# Mutational analysis of an antibody Fv modelled against dynein light chain Tctex-type 1

The target is dynein light chain Tctex-type 1 from Spirotrichea. The site considered here spans a helix face, neighbouring strands and two loops.

Target sequence: MENMDDDMDFNSEQVQKVAQQAVELVVGSDNIVYQKDKVNQWCQQIIETCIKDLAKLQKPFKYAVTCIITQNNGSGLQTAATAYWETKKDGLISVQLGSATFYCIVTIFAMSI

Starting Fv: VH: QVQLQESGPGLVKPSETLSLTCTVSGFSITGHSWHWVRQAPGKGLEWLGVIEGAEYAAYNTPFTSRLTISVDTSKNQFSLKLSSVTAADTAVYYCARLRGSYFDHWGQGTLVTVSS VL: EIVLTQSPDFQSVTPKEKVTITCRASQSNYGIVHWYQQKPDQSPKLLIKHSDDLESGIPSRFSGSGSGTDFTLTINSLEAEDAATYYCQQRNFAIVTFGQGTKLEIK

In silico complex, binder last:
């Protein structure tokens, strides 16, 4: 049976799209090569873009966003995340994107208010 | 205004190397994602590979042993070399720029025929 | 590798009809594909980016939707100049893939 407030529930696909678009905006057009002196700024810009676009959804959530950028040099990277929260209302997503030169991992936690 | 133009021989003999160049105007080649895509007559689009940052290349799996993509920064060009060609490599070859995850600029395409 | 499968491969259509083309990804790629139109002897032309964002200069009769693994391109009132082949496309890291294409012809 569908929940009558589906529009206000956590939508993982919608949040995943926000994360991917934020990454593509910041590093996918003009900044496609790993640059050690710029990646901290790129992380900050991606996080800020995510938060701005999540706020536009006007859903009753608090958000926490993390961003990792690392060189694509064959070293492998594994991440995991979980939370002790309201499993029917809260959610998280992790998006892993990259190019020929870097990986970008964005994790978004959405906690219902 | 960004423009891409393919150039190179239109006829290549079997077992030889197909070589194409894409000349880019309007942007520096070192700052963007540059791709080769081909289309056999009557067939769909097939992605070949990418070069980013003038030296970081990645190739579609069937082509990893035969394909090289390179950059000449002094001429603002990137190039494709495909070795050991057969008739199956006859296609229109496009160069293209990728923005984020989509292609925003394409060359006009050049037909390369592999025939004795 | 992510495979994009379009449906139908070919469709003969009448002007003014609503046309729907689907693109299915073999696995989730974070819910984004892009759509291109290609007319005979021309380069592909971007129609829709990020699944539903209409490119500047493209007529509003074109729209896109979908997420996860299932995506749709819709032409709400087909015009004669819309006879073309349509491709969906995605990027996963460095690797790009295209759907096999959907050819639309006018009856």
């Amino acid at each position: 049976m569908e929940n009558m407030d589906d529009d206000m529930d956590f939508n993982s696909e919608q949040v995943q799209k926000v994360a991917q678009q934020a990454v593509e905006l910041v590093v996918g057009s003009d900044n496609i090569v790993y640059q050690k002196d710029k990646v901290n700024q790129w992380c900050q810009q991606i996080i800020e873009t995510c938060i701005k676009d999540l706020a536009k959804l006007q859903k009753p959530f608090k958000y926490a966003v993390t961003c990792i950028i690392t060189q694509n040099n064959g070293s492998g990277l594994q991440t995991a995340a979980t939370a002790y929260w309201e499993t029917k209302k809260d959610g998280l997503i992790s998006v892993q994107l990259g190019s020929a030169t870097f990986y970008c991992i964005v994790t978004i936690f959405a906690m219902s208010i | 205004q960004v423009q891409l133009q393919e150039s190179g021989p239109g006829l290549v003999k079997p077992s030889e190397t197909l070589s194409l160049t894409c000349t880019v105007s309007g942007f520096s080649i070192t700052g963007h994602s540059w791709h080769w895509v081909r289309q056999a007559p009557g067939k769909g689009l097939e992605w070949l590979g990418v070069i980013e940052g003038a030296e970081y290349a990645a190739y579609n799996t069937p082509f990893t042993s035969r394909l090289t993509i390179s950059v000449d920064t002094s001429k603002n060009q990137f190039s494709l070399k495909l070795s050991s060609v057969t008739a199956a490599d006859t296609a229109v070859y496009y160069c293209a720029r990728l923005r984020g995850s989509y292609f925003d600029h394409w060359g006009q395409g050049t037909l390369v025929t592999v025939s004795s | 590798e992510i495979v994009l499968t379009q449906s139908p491969d070919f469709q003969s259509v009448t002007p003014k009809e609503k046309v729907t083309i689907t693109c299915r990804a073999s696995q989730s790629n974070y819910g984004i594909v892009h759509w291109y139109q290609q007319k005979p002897d021309q380069s592909p032309k971007l129609l829709i980016k990020h699944s539903d964002d209409l490119e500047s200069g493209i007529p509003s009769r074109f729209s896109g939707s979908g997420s996860g693994t299932d995506f749709t391109l819709t032409i709400n009132s087909l015009e004669a100049e819309d006879a073309a082949t349509y491709y969906c496309q995605q990027r996963n890291f460095a690797i790009v893939t295209f759907g096999q294409g959907t050819k639309l012809e006018i009856k």

The helix face runs from Glu13 to Glu24 and leads into the Gly28–Val33 loop, while the strands within Ser94–Tyr103 turn at Ala100 and Thr101. Antibody residues carry the prefix H: (heavy chain) or L: (light chain) and are numbered sequentially along each chain; target residues have no prefix. All structures and outcomes are computed predictions, and no binding has been measured. Each design is made from, and compared with, the best so far, called the working design.

## 1. L:G31F

This mutation replaces a CDR-L1 glycine whose contacts are unknown, because the starting Fv cannot be placed reliably on the target. The design ranks far higher and becomes the working design. L:Phe31 hydrogen-bonds to Gln16 through its backbone. Since that bond needs no aromatic ring, the gain may come from restricting a flexible loop.

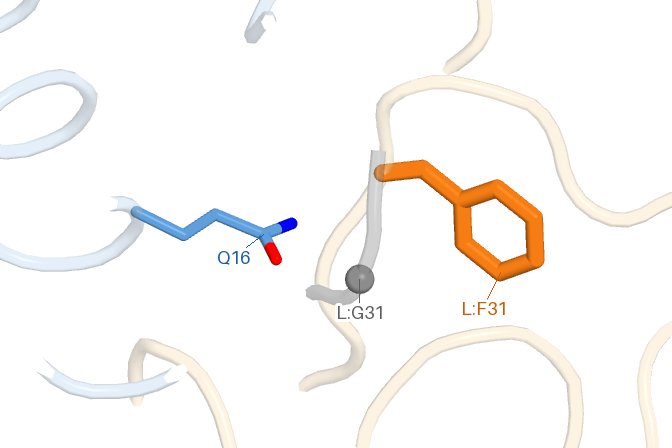
L:G31F near Gln16, with the old binder laid onto the new pose; the old side chain is gray, the new one orange and target residues blue. Throughout, dashed lines are the polar contacts of just the one model drawn; the description keeps to bonds found in a majority of the models.

## 2. H:G31Y + H:R99K + L:D52K + L:R91K

H:Gly31 grazes Ser29, and H:Arg99 grazes Glu24, Gly28 and Ser29. L:Asp52 forms a salt bridge with Lys17, and L:Arg91 hydrogen-bonds to the Gly98 backbone. The combination is predicted to be strongly deleterious, and no reliable pose remains. Placing L:Lys52 opposite Lys17 would turn attraction into repulsion, a plausible cause that is not tested alone.

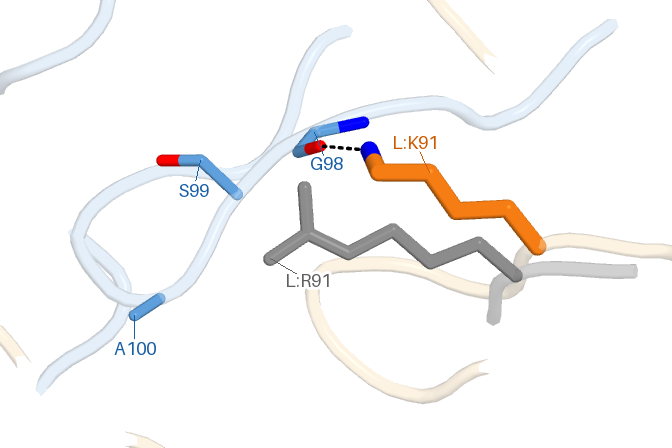
L:R91K beside Gly98, Ser99 and Ala100.

## 3. H:G31D + H:G100T + L:D52E + L:F93M

H:Gly31 lies against Ser29, H:Gly100 shares a backbone hydrogen bond with Gly28, L:Asp52 pairs with Lys17, and L:Phe93 rests on Tyr103. This design ranks far lower, with its placement uncertain. Branched threonine may distort the CDR-H3 backbone and methionine may fit Tyr103 less well than a ring, but the four effects cannot be separated.

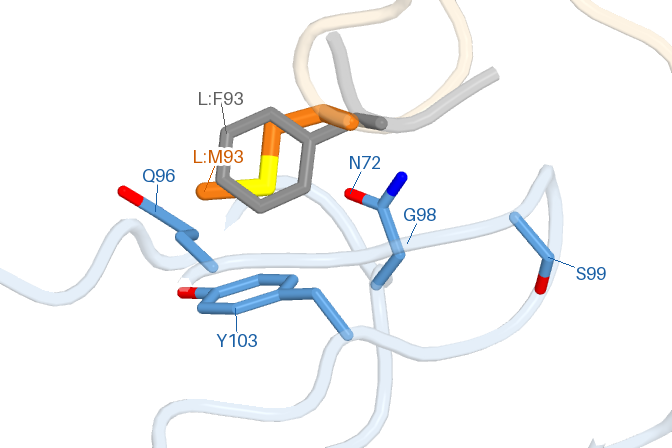
L:F93M among Gln96, Gly98 and Tyr103.

## 4. H:E52I + H:Y56N + L:F93Y

In CDR-H2, H:Glu52 lies against Ile32 and Ser99 and hydrogen-bonds to the Ala100 backbone, while H:Tyr56 covers Val33 and Thr101. L:Phe93 contacts Tyr103. Together the mutations are predicted to be highly deleterious, leaving no dependable model of the complex. Isoleucine cannot make glutamate's side-chain hydrogen bond and asparagine offers less surface than tyrosine; either could contribute, as could the new hydroxyl on L:Tyr93.

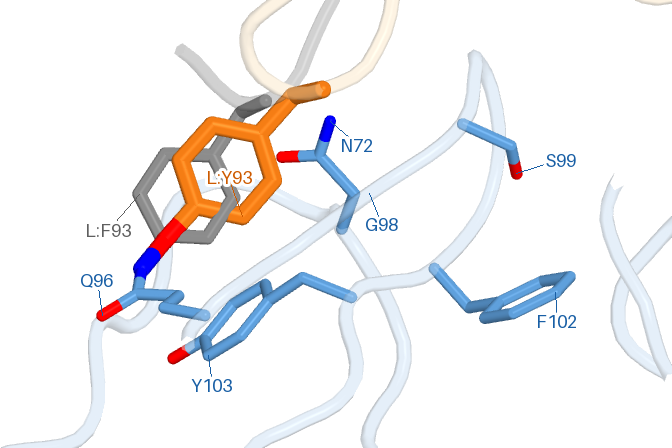
L:F93Y with Gln96, Gly98, Phe102 and Tyr103.

## 5. H:E52L + H:G100R + L:Y30D

H:Glu52 links Ile32 to Ser99 and Ala100, H:Gly100 bonds to Gly28, and L:Tyr30 lies across Ser94, Val95 and Gln96. The result ranks far below the working design and has no well-defined pose. Three contact regions change at once, so lost hydrogen bonding, crowding and reduced packing are all possible causes.

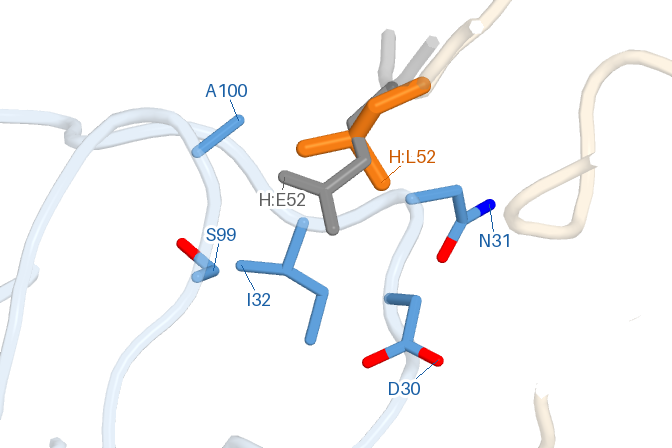
H:E52L near Ile32, Ser99 and Ala100.

## 6. H:L98I + H:Y102F + L:R91K + L:I95Y

H:Leu98 and L:Ile95 have no consistent target contact, H:Tyr102 brushes Glu24, and L:Arg91 bonds to the Gly98 backbone. This set is predicted to be beneficial, and all four mutations are carried forward.

Of the new residues, only L:Lys91 reaches the target consistently, touching Gly98 lightly. Elsewhere, H:Glu52 gains packing against Ala100, and L:His50 gains packing and a hydrogen bond with Gln21. CDR-L1 gives up the L:Tyr30 contact with Gln96 and the L:Phe31 and L:Ile32 contacts with Gln16. The benefit is probably indirect, through a resettling of the loops, and no single mutation can be credited.

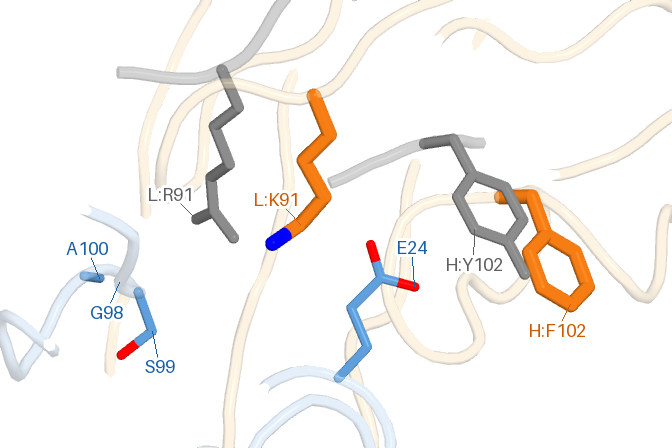
L:R91K + H:Y102F with Glu24, Gly98, Ser99 and Ala100.

## 7. H:H32S

H:His32 in CDR-H1 sits against Ser29 and Asp30, making a backbone-to-backbone hydrogen bond with the first and another hydrogen bond with the second. With serine here, the design ranks lower. H:Ser32 only skims Ser29 and Ile32. H:Arg99 gains packing with Ser29 and a salt bridge to Asp30, and L:Lys91 bonds to the Gly98 backbone, but these apparently do not replace histidine's combination of size and polarity.

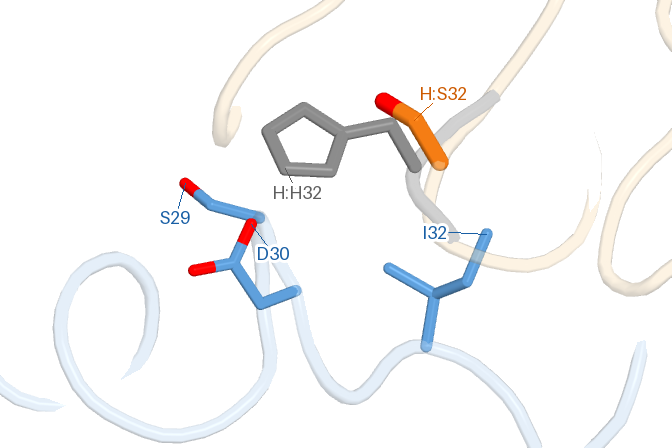
H:H32S beside Ser29, Asp30 and Ile32.

## 8. H:E52Y

In the working design, H:Glu52 fits against Ile32 and Ala100 and bonds to the Ala100 backbone. This single mutation is predicted to be strongly deleterious. The Fv no longer has a reliable placement. A carboxylate is well suited to accepting a backbone hydrogen bond, whereas a bulky ring may neither fit between the two target loops nor reproduce that bond.

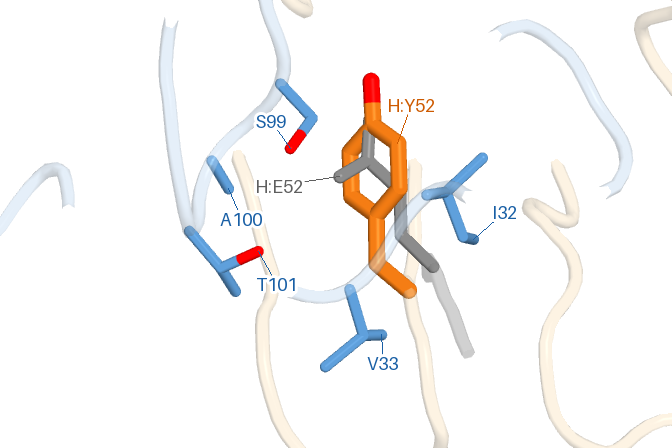
H:E52Y among Ile32, Val33, Ser99, Ala100 and Thr101.

## 9. H:G53S + H:S101T + L:I32L + L:H50A

H:Gly53 lightly touches Ile32 and Val33, while the other three residues face the helix. H:Ser101 hydrogen-bonds to Glu24, and L:Ile32 rests against Lys17 and Gln20. L:His50 lies on Gln21 and bonds to Gln21, Glu24 and, through its backbone, Lys17. The design ranks far lower, and its contacts cannot be assigned. Removing the histidine ring may break the polar network along the helix, although the other mutations could also matter.

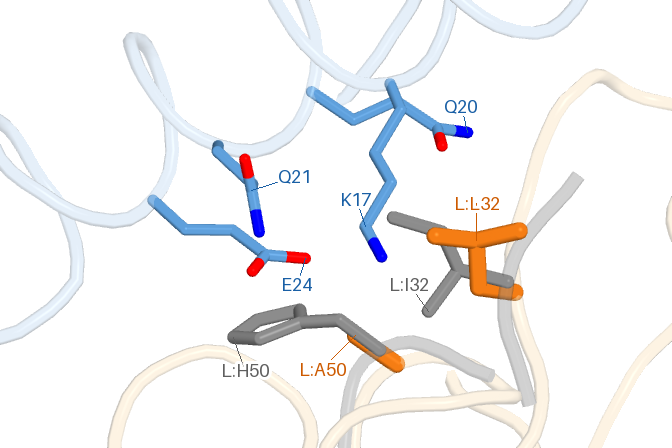
L:H50A + L:I32L facing Lys17, Gln20, Gln21 and Glu24.

## 10. H:G31R + H:A58V + H:R99S

H:Gly31 grazes Ser29, H:Ala58 makes no consistent contact, and H:Arg99 grazes Gly28 and Ser29. The triple mutant ranks higher and becomes the working design. H:Arg31 forms a salt bridge with Asp30, H:Val58 just reaches Ala100, and H:Ser99 keeps its predecessor's light contacts. L:Tyr30 also gains a backbone hydrogen bond to Gln20. Charge pairing with Asp30 is a likely contributor, though the gain belongs to the set.

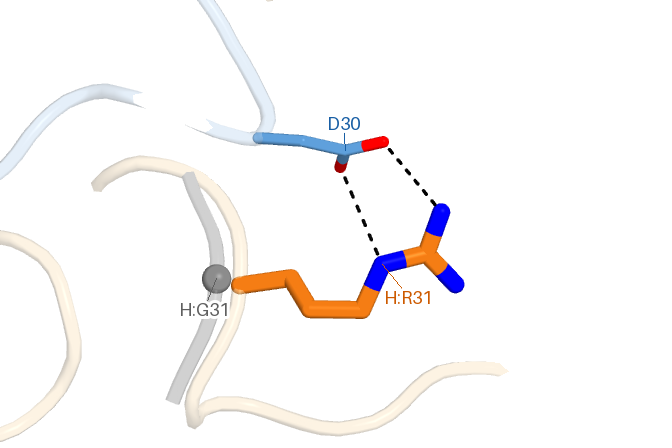
H:G31R next to Asp30.

## 11. H:R31G + H:H32S + H:Y56H + L:D53T

H:Arg31 pairs with Asp30, H:His32 holds Ser29 and Asp30, H:Tyr56 covers Val33 and Thr101, and L:Asp53 brushes Gln21. Changing all four is predicted to be highly deleterious.

H:Gly31 makes only glancing contacts, H:Ser32 bonds to the Ser29 backbone, H:His56 keeps Thr101 but loses Val33, and L:Thr53 has no consistent partner. H:Glu52 gains a bond to Ser99, but H:Gly100 loses its bonds to Gly28 and Ser29. The pattern suggests a loosened hold along the whole Gly28–Val33 loop.

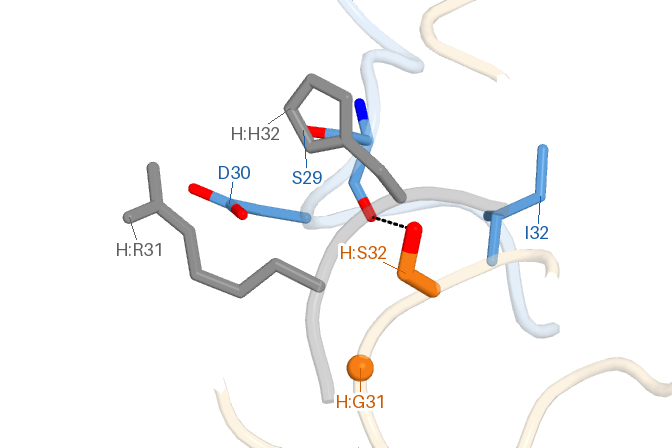
H:H32S + H:R31G near Ser29, Asp30 and Ile32.

## 12. H:H32S

H:His32 still engages Ser29 and Asp30, now with H:Arg31 beside it. The serine variant again ranks lower. It keeps the backbone bond to Ser29 but loses the packing and the Asp30 hydrogen bond, and L:Tyr30 loses its bond to Gln20. The same result in two backgrounds suggests that the histidine side chain itself matters.

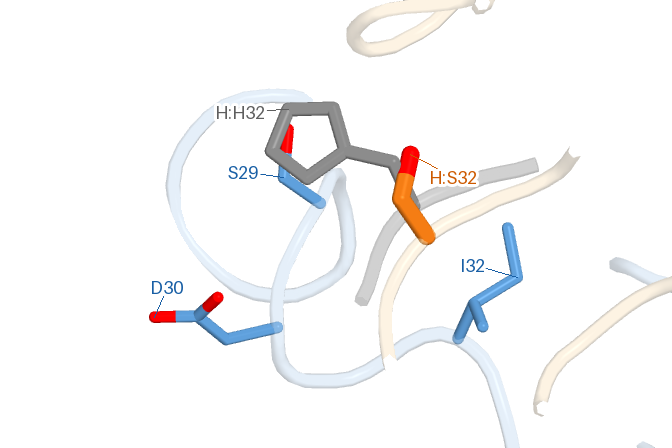
H:H32S with Ser29, Asp30 and Ile32.

## 13. H:H32S + H:E52M + H:E55F

H:His32 contacts Ser29 and Asp30, H:Glu52 contacts Ile32, Ser99 and Ala100, and H:Glu55 skims Val33. This design ranks far lower and lacks a trustworthy pose. Because H:H32S alone preserves a pose, the CDR-H2 mutations probably add to the damage, perhaps because methionine cannot replace the carboxylate's bond to Ala100.

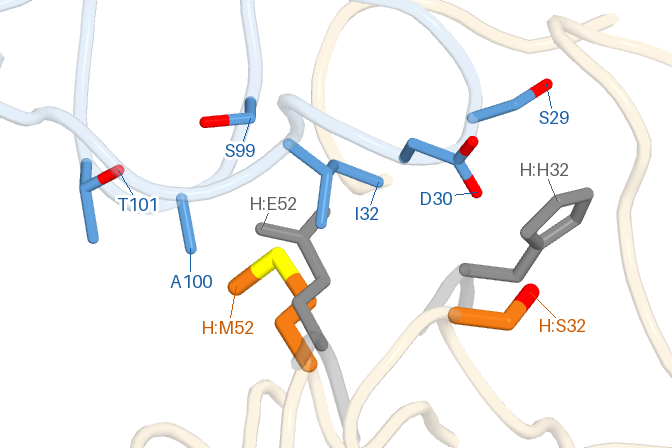
H:E52M + H:H32S, laid onto the earlier design's pose, near Ser29, Asp30, Ile32, Ser99 and Ala100.

## 14. L:Y30G

L:Tyr30 lies against Gln16, Ser94 and Val95, and its backbone hydrogen-bonds to Gln16 and Gln20. Removing the side chain is predicted to be roughly neutral, and the working design is kept. L:Gly30 only brushes Gln16, Gln20 and Val95, and L:His50 loses its backbone bond to Lys17. The contacts do not explain why these losses cost so little.

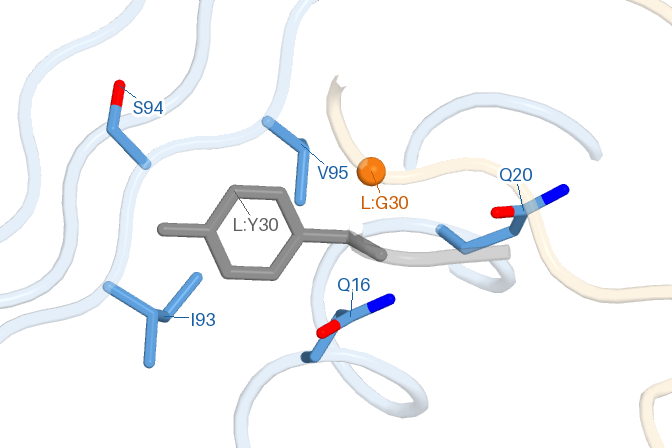
L:Y30G beside Gln16, Gln20, Ser94 and Val95.

## 15. H:E52L + H:G100Q + L:H50Q

H:Glu52 bonds to Ala100, and the H:Gly100 backbone bonds to Gly28 and Ser29. L:His50 rests on Gln21 and bonds to Lys17 and Glu24. The combination ranks far lower, with no reliable placement. It resembles the other designs that replace H:Glu52, though added bulk in CDR-H3 or altered helix contacts may share the responsibility.

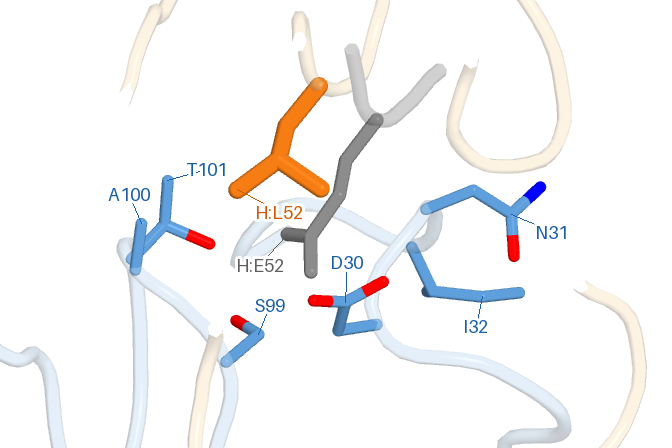
H:E52L among Ile32, Ser99, Ala100 and Thr101.

## 16. L:I32L

L:Ile32 in CDR-L1 rests against Gln20. Its leucine isomer ranks about the same and is not adopted. L:Leu32 contacts both Lys17 and Gln20 and makes a backbone bond to Gln20, while L:Tyr30 gains packing with Gln96. The backbone bonds from L:Tyr30 to Gln20 and from L:His50 to Lys17 disappear, so gains and losses may cancel.

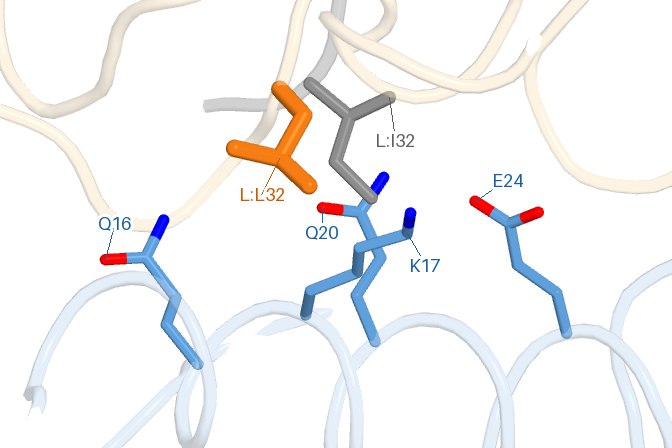
L:I32L facing Gln16, Lys17, Gln20 and Glu24.

## Final design and preferences of the site

Design 10 is the best overall, ranking far above the start with a confidently predicted interface. It carries H:G31R + H:A58V + H:L98I + H:R99S + H:Y102F + L:G31F + L:R91K + L:I95Y.

Final Fv: VH: QVQLQESGPGLVKPSETLSLTCTVSGFSITRHSWHWVRQAPGKGLEWLGVIEGAEYAVYNTPFTSRLTISVDTSKNQFSLKLSSVTAADTAVYYCARISGSFFDHWGQGTLVTVSS VL: EIVLTQSPDFQSVTPKEKVTITCRASQSNYFIVHWYQQKPDQSPKLLIKHSDDLESGIPSRFSGSGSGTDFTLTINSLEAEDAATYYCQQKNFAYVTFGQGTKLEIK

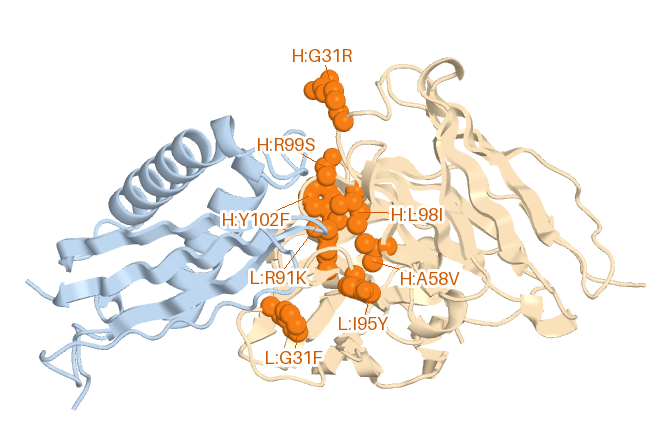
The final complex, with the target pale blue, the binder pale orange and side chains that differ from the start as orange spheres.

At the target's loops, the predictions favor polar side chains that both pack and hydrogen-bond. Single mutations support H:Glu52, between Ile32 and Ala100, and H:His32, against Ser29 and Asp30. Combined mutations give weaker support to a positive H:Arg31 opposite Asp30, an aromatic H:Tyr56 over Val33 and Thr101, and H:Gly100, whose backbone meets Gly28 and Ser29.

Along the helix, the favored model pairs acidic L:Asp52 with Lys17, offers Glu24 hydrogen bonds from L:His50 and H:Ser101, and bonds framework L:Ser67 and L:Gly68 to Glu13. On the strands, aromatic L:Phe93 covers Gln96–Gly98 and Tyr103. None of these is tested alone. In CDR-L1, L:Phe31 is strongly preferred to glycine in the starting background, whereas L:Y30G and L:I32L are tolerated.

The predictions argue against shrinking H:His32 to serine or giving H:Glu52 a hydrophobic or aromatic replacement. With less certainty, they also disfavor adding a side chain at H:Gly100, replacing L:His50 or L:Phe93, and placing a positive charge opposite Lys17.